Minibinder variants against the bacterial RNA signal recognition particle

Target, the bacterial RNA signal recognition particle (possibly one domain of it): MSYVNGFVAAVPSANREKFKEHADIAAAIFKENGALSVVECWGNDVPDGKVTSFPMAVKLKADETVVLGWLIWPDKATSDAAMEKMMADPRMQPDVNPMPFDGQRMIFGGFDIIVKA

Starting binder: SKVREALKTMNMATFMQYFFTFQYIQYLFNEYSKEVKAGNIKSAYDNLKELKALAKSFVEDVKPYPAAKVFKEVLDEQLDEYAKLIKKYAALN

Backbone model:
Amino acid sequence: MSYVNGFVAAVPSANREKFKEHADIAAAIFKENGALSVVECWGNDVPDGKVTSFPMAVKLKADETVVLGWLIWPDKATSDAAMEKMMADPRMQPDVNPMPFDGQRMIFGGFDIIVKA
Amino acid sequence: SKVREALKTMNMATFMQYFFTFQYIQYLFNEYSKEVKAGNIKSAYDNLKELKALAKSFVEDVKPYPAAKVFKEVLDEQLDEYAKLIKKYAALN
Repeated sequence: MSYVNGFVAAVPSANREKFKEHADIAAAIFKENGALSVVECWGNDVPDGKVTSFPMAVKLKADETVVLGWLIWPDKATSDAAMEKMMADPRMQPDVNPMPFDGQRMIFGGFDIIVKA
Repeated sequence: SKVREALKTMNMATFMQYFFTFQYIQYLFNEYSKEVKAGNIKSAYDNLKELKALAKSFVEDVKPYPAAKVFKEVLDEQLDEYAKLIKKYAALN
């Protein structure tokens, strides 16, 4: 059954294009290493929330936008191997592919698909 | 590298979390070093203060893991190098 990595990031709103450039390189690496789908979304209509929200989850600042993304894999083992390959890939070195957002506030995890329509 | 090998002693989810944090700190070291080399030293000491705080916070977060020692050694060396860079370029200006 398919496996998913999900993530949420706080990205300076001024860095939308720089973020896309960074994300495009990462996406290519994931696809080369077995990802079935790579999707990254720039926040459009994201409520501030009261008890919780996407902005609260990443401690979003006033000049930042929420990014939601996910990767779909055939299985967890493929995802784990791809993550190791990505981290070793020369295209992911900071001086080659700058990371124009606060990685400390990025959240991510792995998920089993339990409903697919 | 020594950092990548140390990270492999962790489960994958934890590994990715700290890898992204470490990469962000590396990005800042690179950007702030470029600013100093370009002669922009007005913010350099504030940036050093920020980098020290980030490194300290990160080392505390990873402290329960064997990798903490490697992270601390790398970050301490980078902080020293950046401090030396500031002094070098401040003397040229």

All structures were computed rather than measured, as was each verdict on whether an edit helped binding, hurt it or left it alone.

The first variant made two edits in binder helix 2, Y24→K and Y27→I, and the calculation disfavored it against the starting design, the initial baseline. Y24 had rested against target F101 and D102, and Y27 against target P98. The variant could not be placed reliably on the target. Losing both rings may have removed too much packing surface.

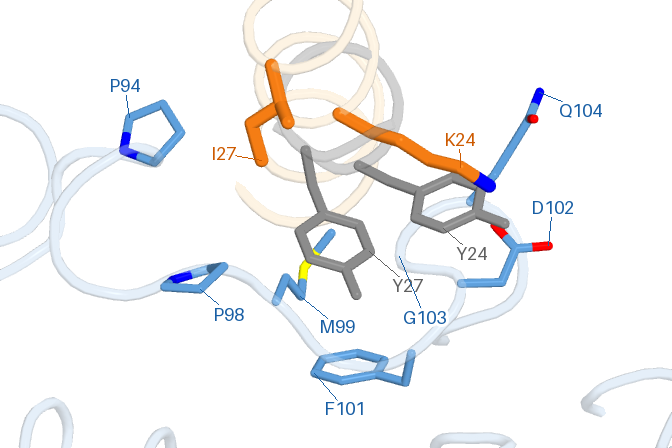
Y24→K and Y27→I near target P98, F101 and D102, with old side chains gray, new ones orange and target residues blue. Dashes in these pictures mark polar contacts in a single prediction; the text counts only contacts that most of the models share.

With F19→Y, the design was about as likely to bind, by the model. The helix 2 ring still met target M87 and now reached M86, while binder M16 lost its contact with target M87. The hydroxyl seemed tolerable, but the baseline stayed.

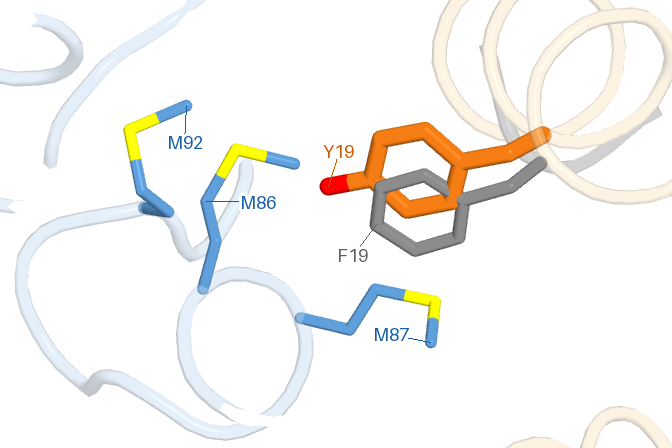
F19→Y beside target M86, M87 and M92.

R4→Y, in helix 1, was neither favored nor disfavored by the calculation. The arginine had no consistent partner, whereas tyrosine lay against target M87. Binder F15, M16 and F19 already covered that methionine, perhaps leaving little to gain. The edit was not kept.

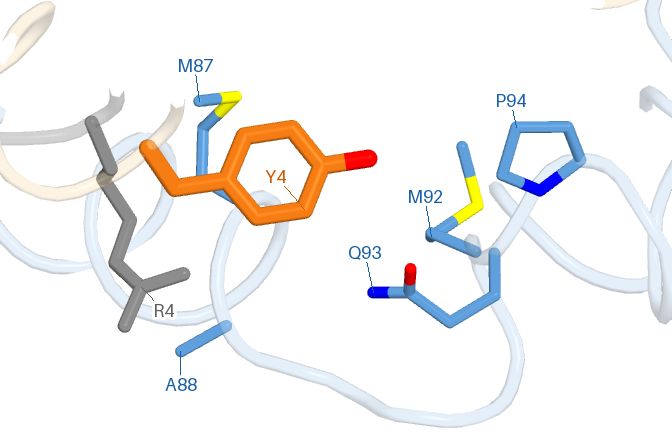
R4→Y near target M87 and A88.

A13→Q with Q23→H left the predicted stability about the same. Like alanine, Q13 only grazed the target strand around F108. H23 turned glancing contacts into packing against target P94 and M99 and a hydrogen bond to the M92 backbone. These additions brought no evident benefit, and neither helix 2 edit was retained.

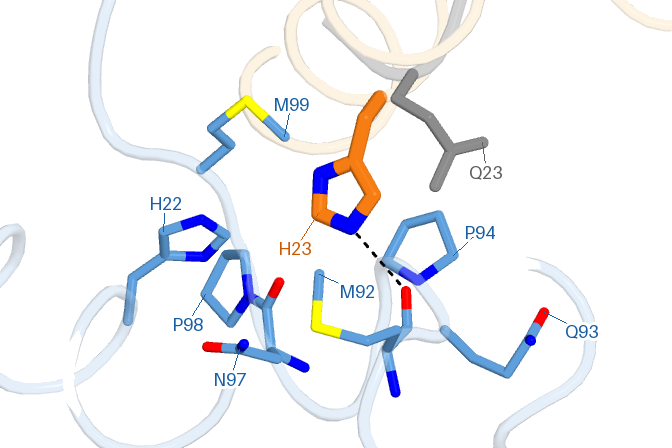
Q23→H among target M92, P94 and M99.

M16→D with L54→A was predicted to destabilize the complex. M16 had nestled among target M83, M87 and F108, while L54, in helix 3, only brushed target Q104. No dependable binding arrangement emerged. Burying a carboxylate among nonpolar side chains was a plausible cost, although the edits were not tested apart.

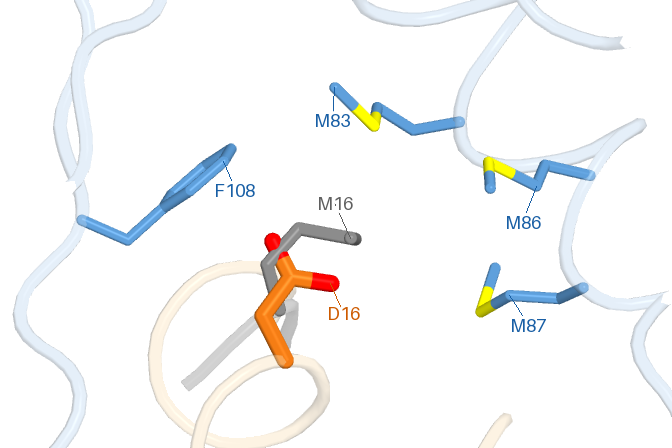
M16→D facing target M83, M87 and F108.

M16→T made little difference to the calculation and was not adopted. Threonine kept the contacts with target M87 and F108 but fell short of M83. The site apparently accepted a smaller, uncharged side chain that preserved some packing.

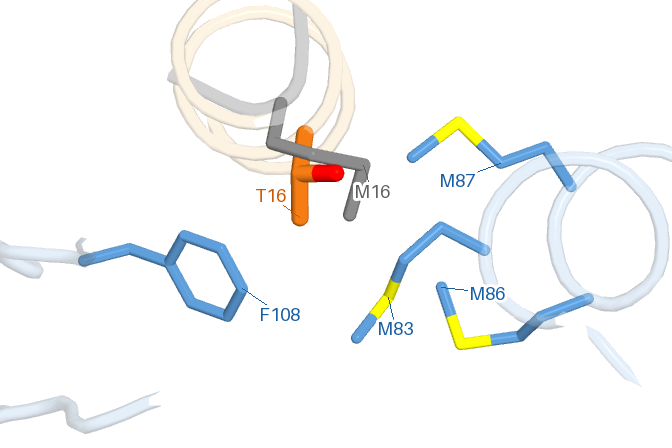
M16→T facing target M83, M87 and F108.

Y27→I alone was predicted to be neutral, and the baseline stood. Isoleucine touched target M99 as well as P98, while binder Y24 slipped off target F101. This suggested that the first variant had suffered from Y24→K, by itself or in combination.

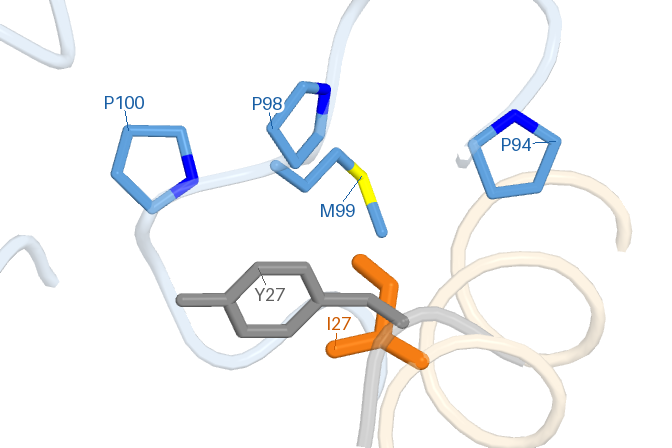
Y27→I next to target P98 and M99.

Pairing Q26→A with L54→P left the modelled likelihood of binding much as it was. Alanine met target P94 as glutamine had, and position 54 still only skimmed target Q104. Proline often disrupts helices, but no net cost showed here. Both edits were set aside.

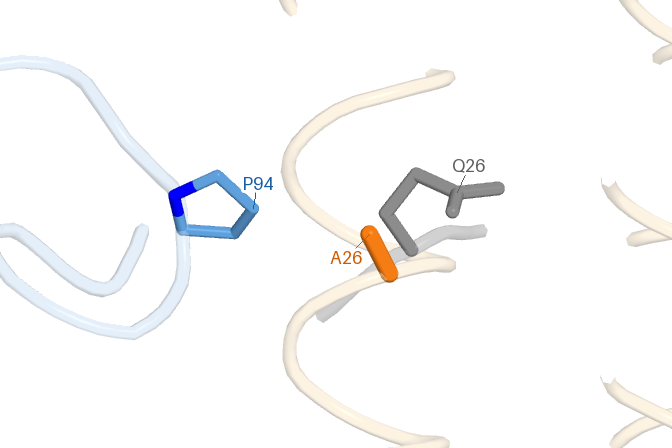
Q26→A opposite target P94.

A13→R made the design less likely to bind, by the model. Alanine had lightly touched target F108, and with arginine the binder's placement became uncertain. Since glutamine had been tolerated in an earlier pair, the trouble may have been the longer, positive side chain near target K76.

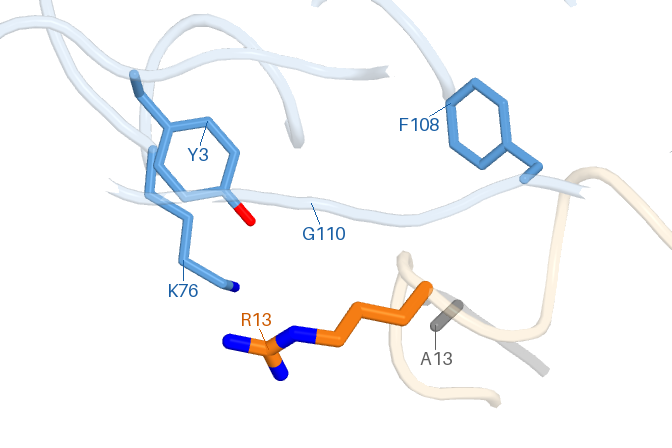
A13→R near target Y3, K76 and F108.

Q17→T with F20→N was disfavored by the calculation. Q17 had scarcely reached target F108, whereas F20, also in helix 2, had spanned target M99, M106 and F108. The variant gave no trustworthy structure of the complex. A small polar amide probably suited that hydrophobic patch poorly, though Q17→T may have contributed.

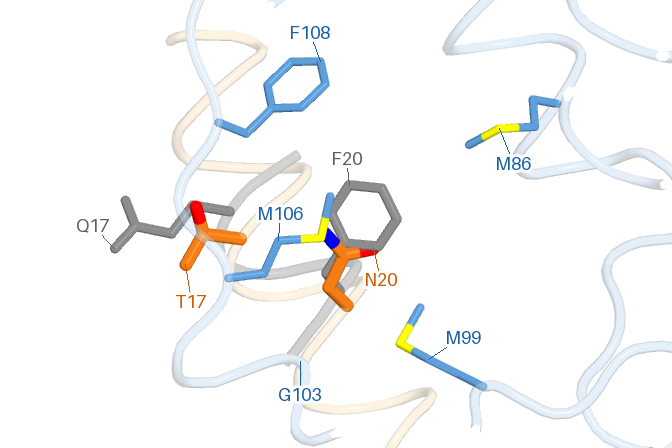
Q17→T and F20→N by target M99, M106 and F108.

F19→R together with Y24→S was predicted to destabilize the complex. The two rings had covered target M87 and the target loop at F101 and D102, respectively, and the new contacts could not be established. A charge beside methionine, reduced packing on the loop, or both could have been responsible.

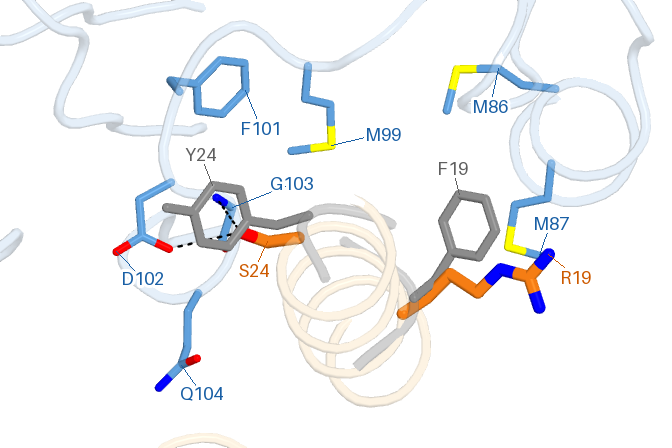
F19→R and Y24→S with target M87, F101 and D102.

Y27→T was favored by the calculation and became the baseline. Tyrosine had leaned only on target P98, while threonine packed against P98 and M99 and hydrogen-bonded to the M99 backbone. Isoleucine had reached the same residues without benefit, so the hydrogen bond was the likely advantage.

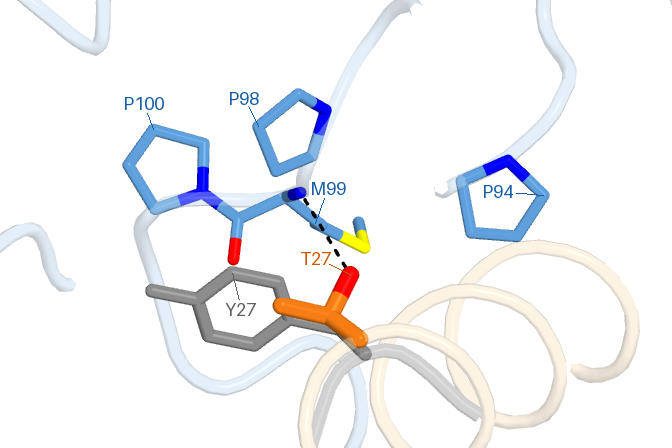
Y27→T next to target P98 and M99.

Q23→F with the reversal T27→Y was far less likely to bind than the new baseline, by the model. Q23 and T27 had hydrogen-bonded to the target backbone at M92 and M99, respectively, and the variant found no convincing fit. Undoing the threonine presumably explained part of the loss. Its size suggested a further cost from phenylalanine, which is bulky and lacks a polar group.

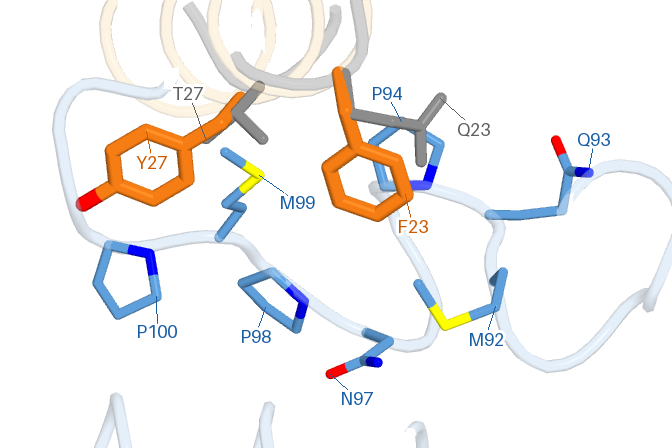
Q23→F and T27→Y along target M92, P94, P98 and M99.

Y24→H with Q26→W was disfavored by the calculation. Histidine kept target F101 and D102, traded G103 and Q104 for M99, and hydrogen-bonded to the F101 backbone. Tryptophan stayed on target P94. Binder T27 lost its packing against target M99, but hydrogen bonds appeared elsewhere, so the contacts did not clearly explain the result.

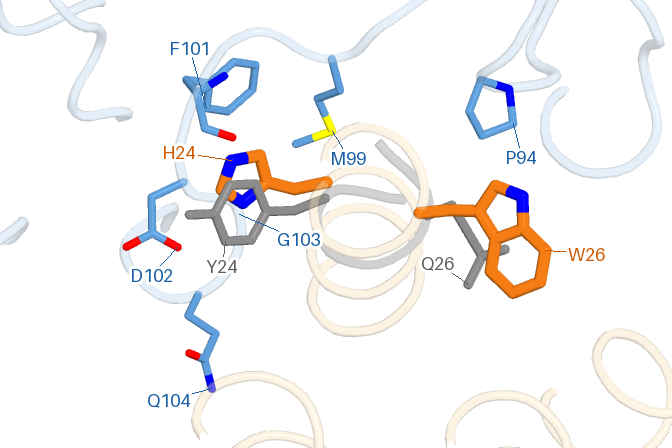
Y24→H and Q26→W near target P94, F101 and D102.

Y24→T with N30→Y left the predicted stability essentially unchanged, and neither was kept. Threonine exchanged the ring's packing for a hydrogen bond to the backbone of target G103. Farther along helix 2, Y30 settled against target P94 and D95, which asparagine had hardly touched. Binder Q17 lost a hydrogen bond to target M106, and gains and losses may have cancelled.

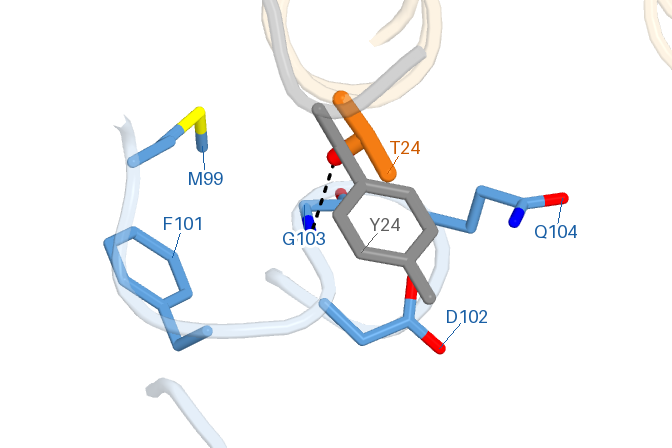
Y24→T beside target F101, D102 and G103.

T21→G with N30→V was predicted to stabilize the complex greatly, and both edits joined the baseline. T21 had rested on target Q104, whereas glycine formed a backbone-to-backbone hydrogen bond with target G103. Valine packed against target P94 and D95, and binder F20 and Q23 gained packing on target G103 and M99, respectively. Removing a side chain may have let helix 2 approach the loop while valine added compact nonpolar contact, but neither edit was tested alone.

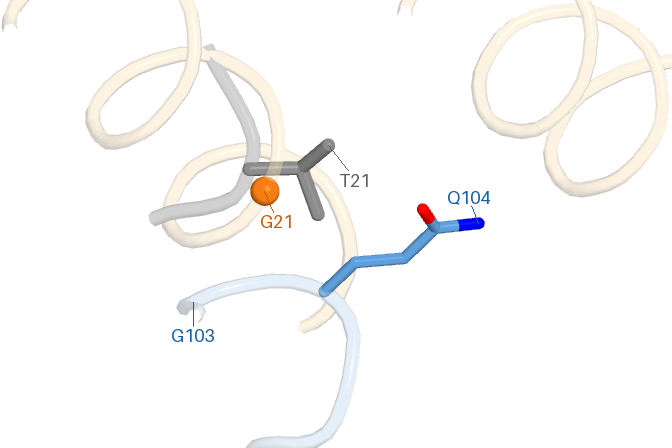
T21→G beside target G103 and Q104.

R4→L with A13→E was about as likely to bind as that baseline, by the model, and was not carried forward. Leucine lay against target M87 and A88, where arginine had made little contact. Glutamate kept alanine's packing on target F108 and G109, reached G110, hydrogen-bonded to target Y3 and N5, and formed a salt bridge with target K76. Repulsion from nearby target D80 and the cost of shedding water may have offset those gains.

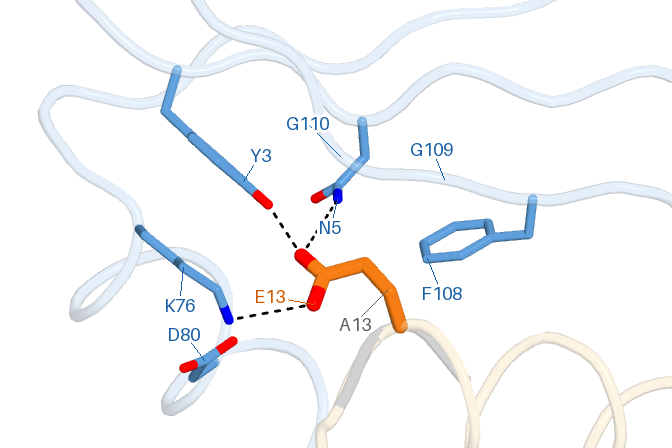
A13→E among target Y3, N5, K76, D80 and F108.

The best design carried T21→G, Y27→T and N30→V, and the calculation strongly favored it over the start: SKVREALKTMNMATFMQYFFGFQYIQTLFVEYSKEVKAGNIKSAYDNLKELKALAKSFVEDVKPYPAAKVFKEVLDEQLDEYAKLIKKYAALN

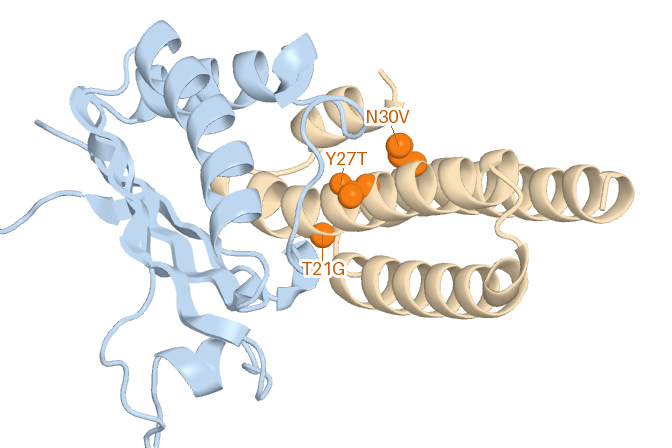
The final complex, with the target pale blue, the binder pale orange and side chains differing from the start as orange spheres.

The predictions favored a binder whose helix 2 combined hydrophobic packing with hydrogen bonds to the target backbone. Nonpolar M12, F15, M16, F19 and F20 covered the target patch formed by M83, M87, M106 and F108, with threonine tolerated at 16 and tyrosine at 19. Along the target loops, the clearest preference was for threonine at binder position 27, able both to pack and to bond with target M99. Glycine at 21 and valine at 30 were favored as a pair, while binder Y24 covered target F101 and D102.

The calculation argued against arginine at binder position 13, and against paired edits that put aspartate at 16, arginine at 19, asparagine at 20, phenylalanine at 23 or lysine at 24, as well as H24 combined with W26. Extra contacts at positions 4 and 13 brought no predicted gain.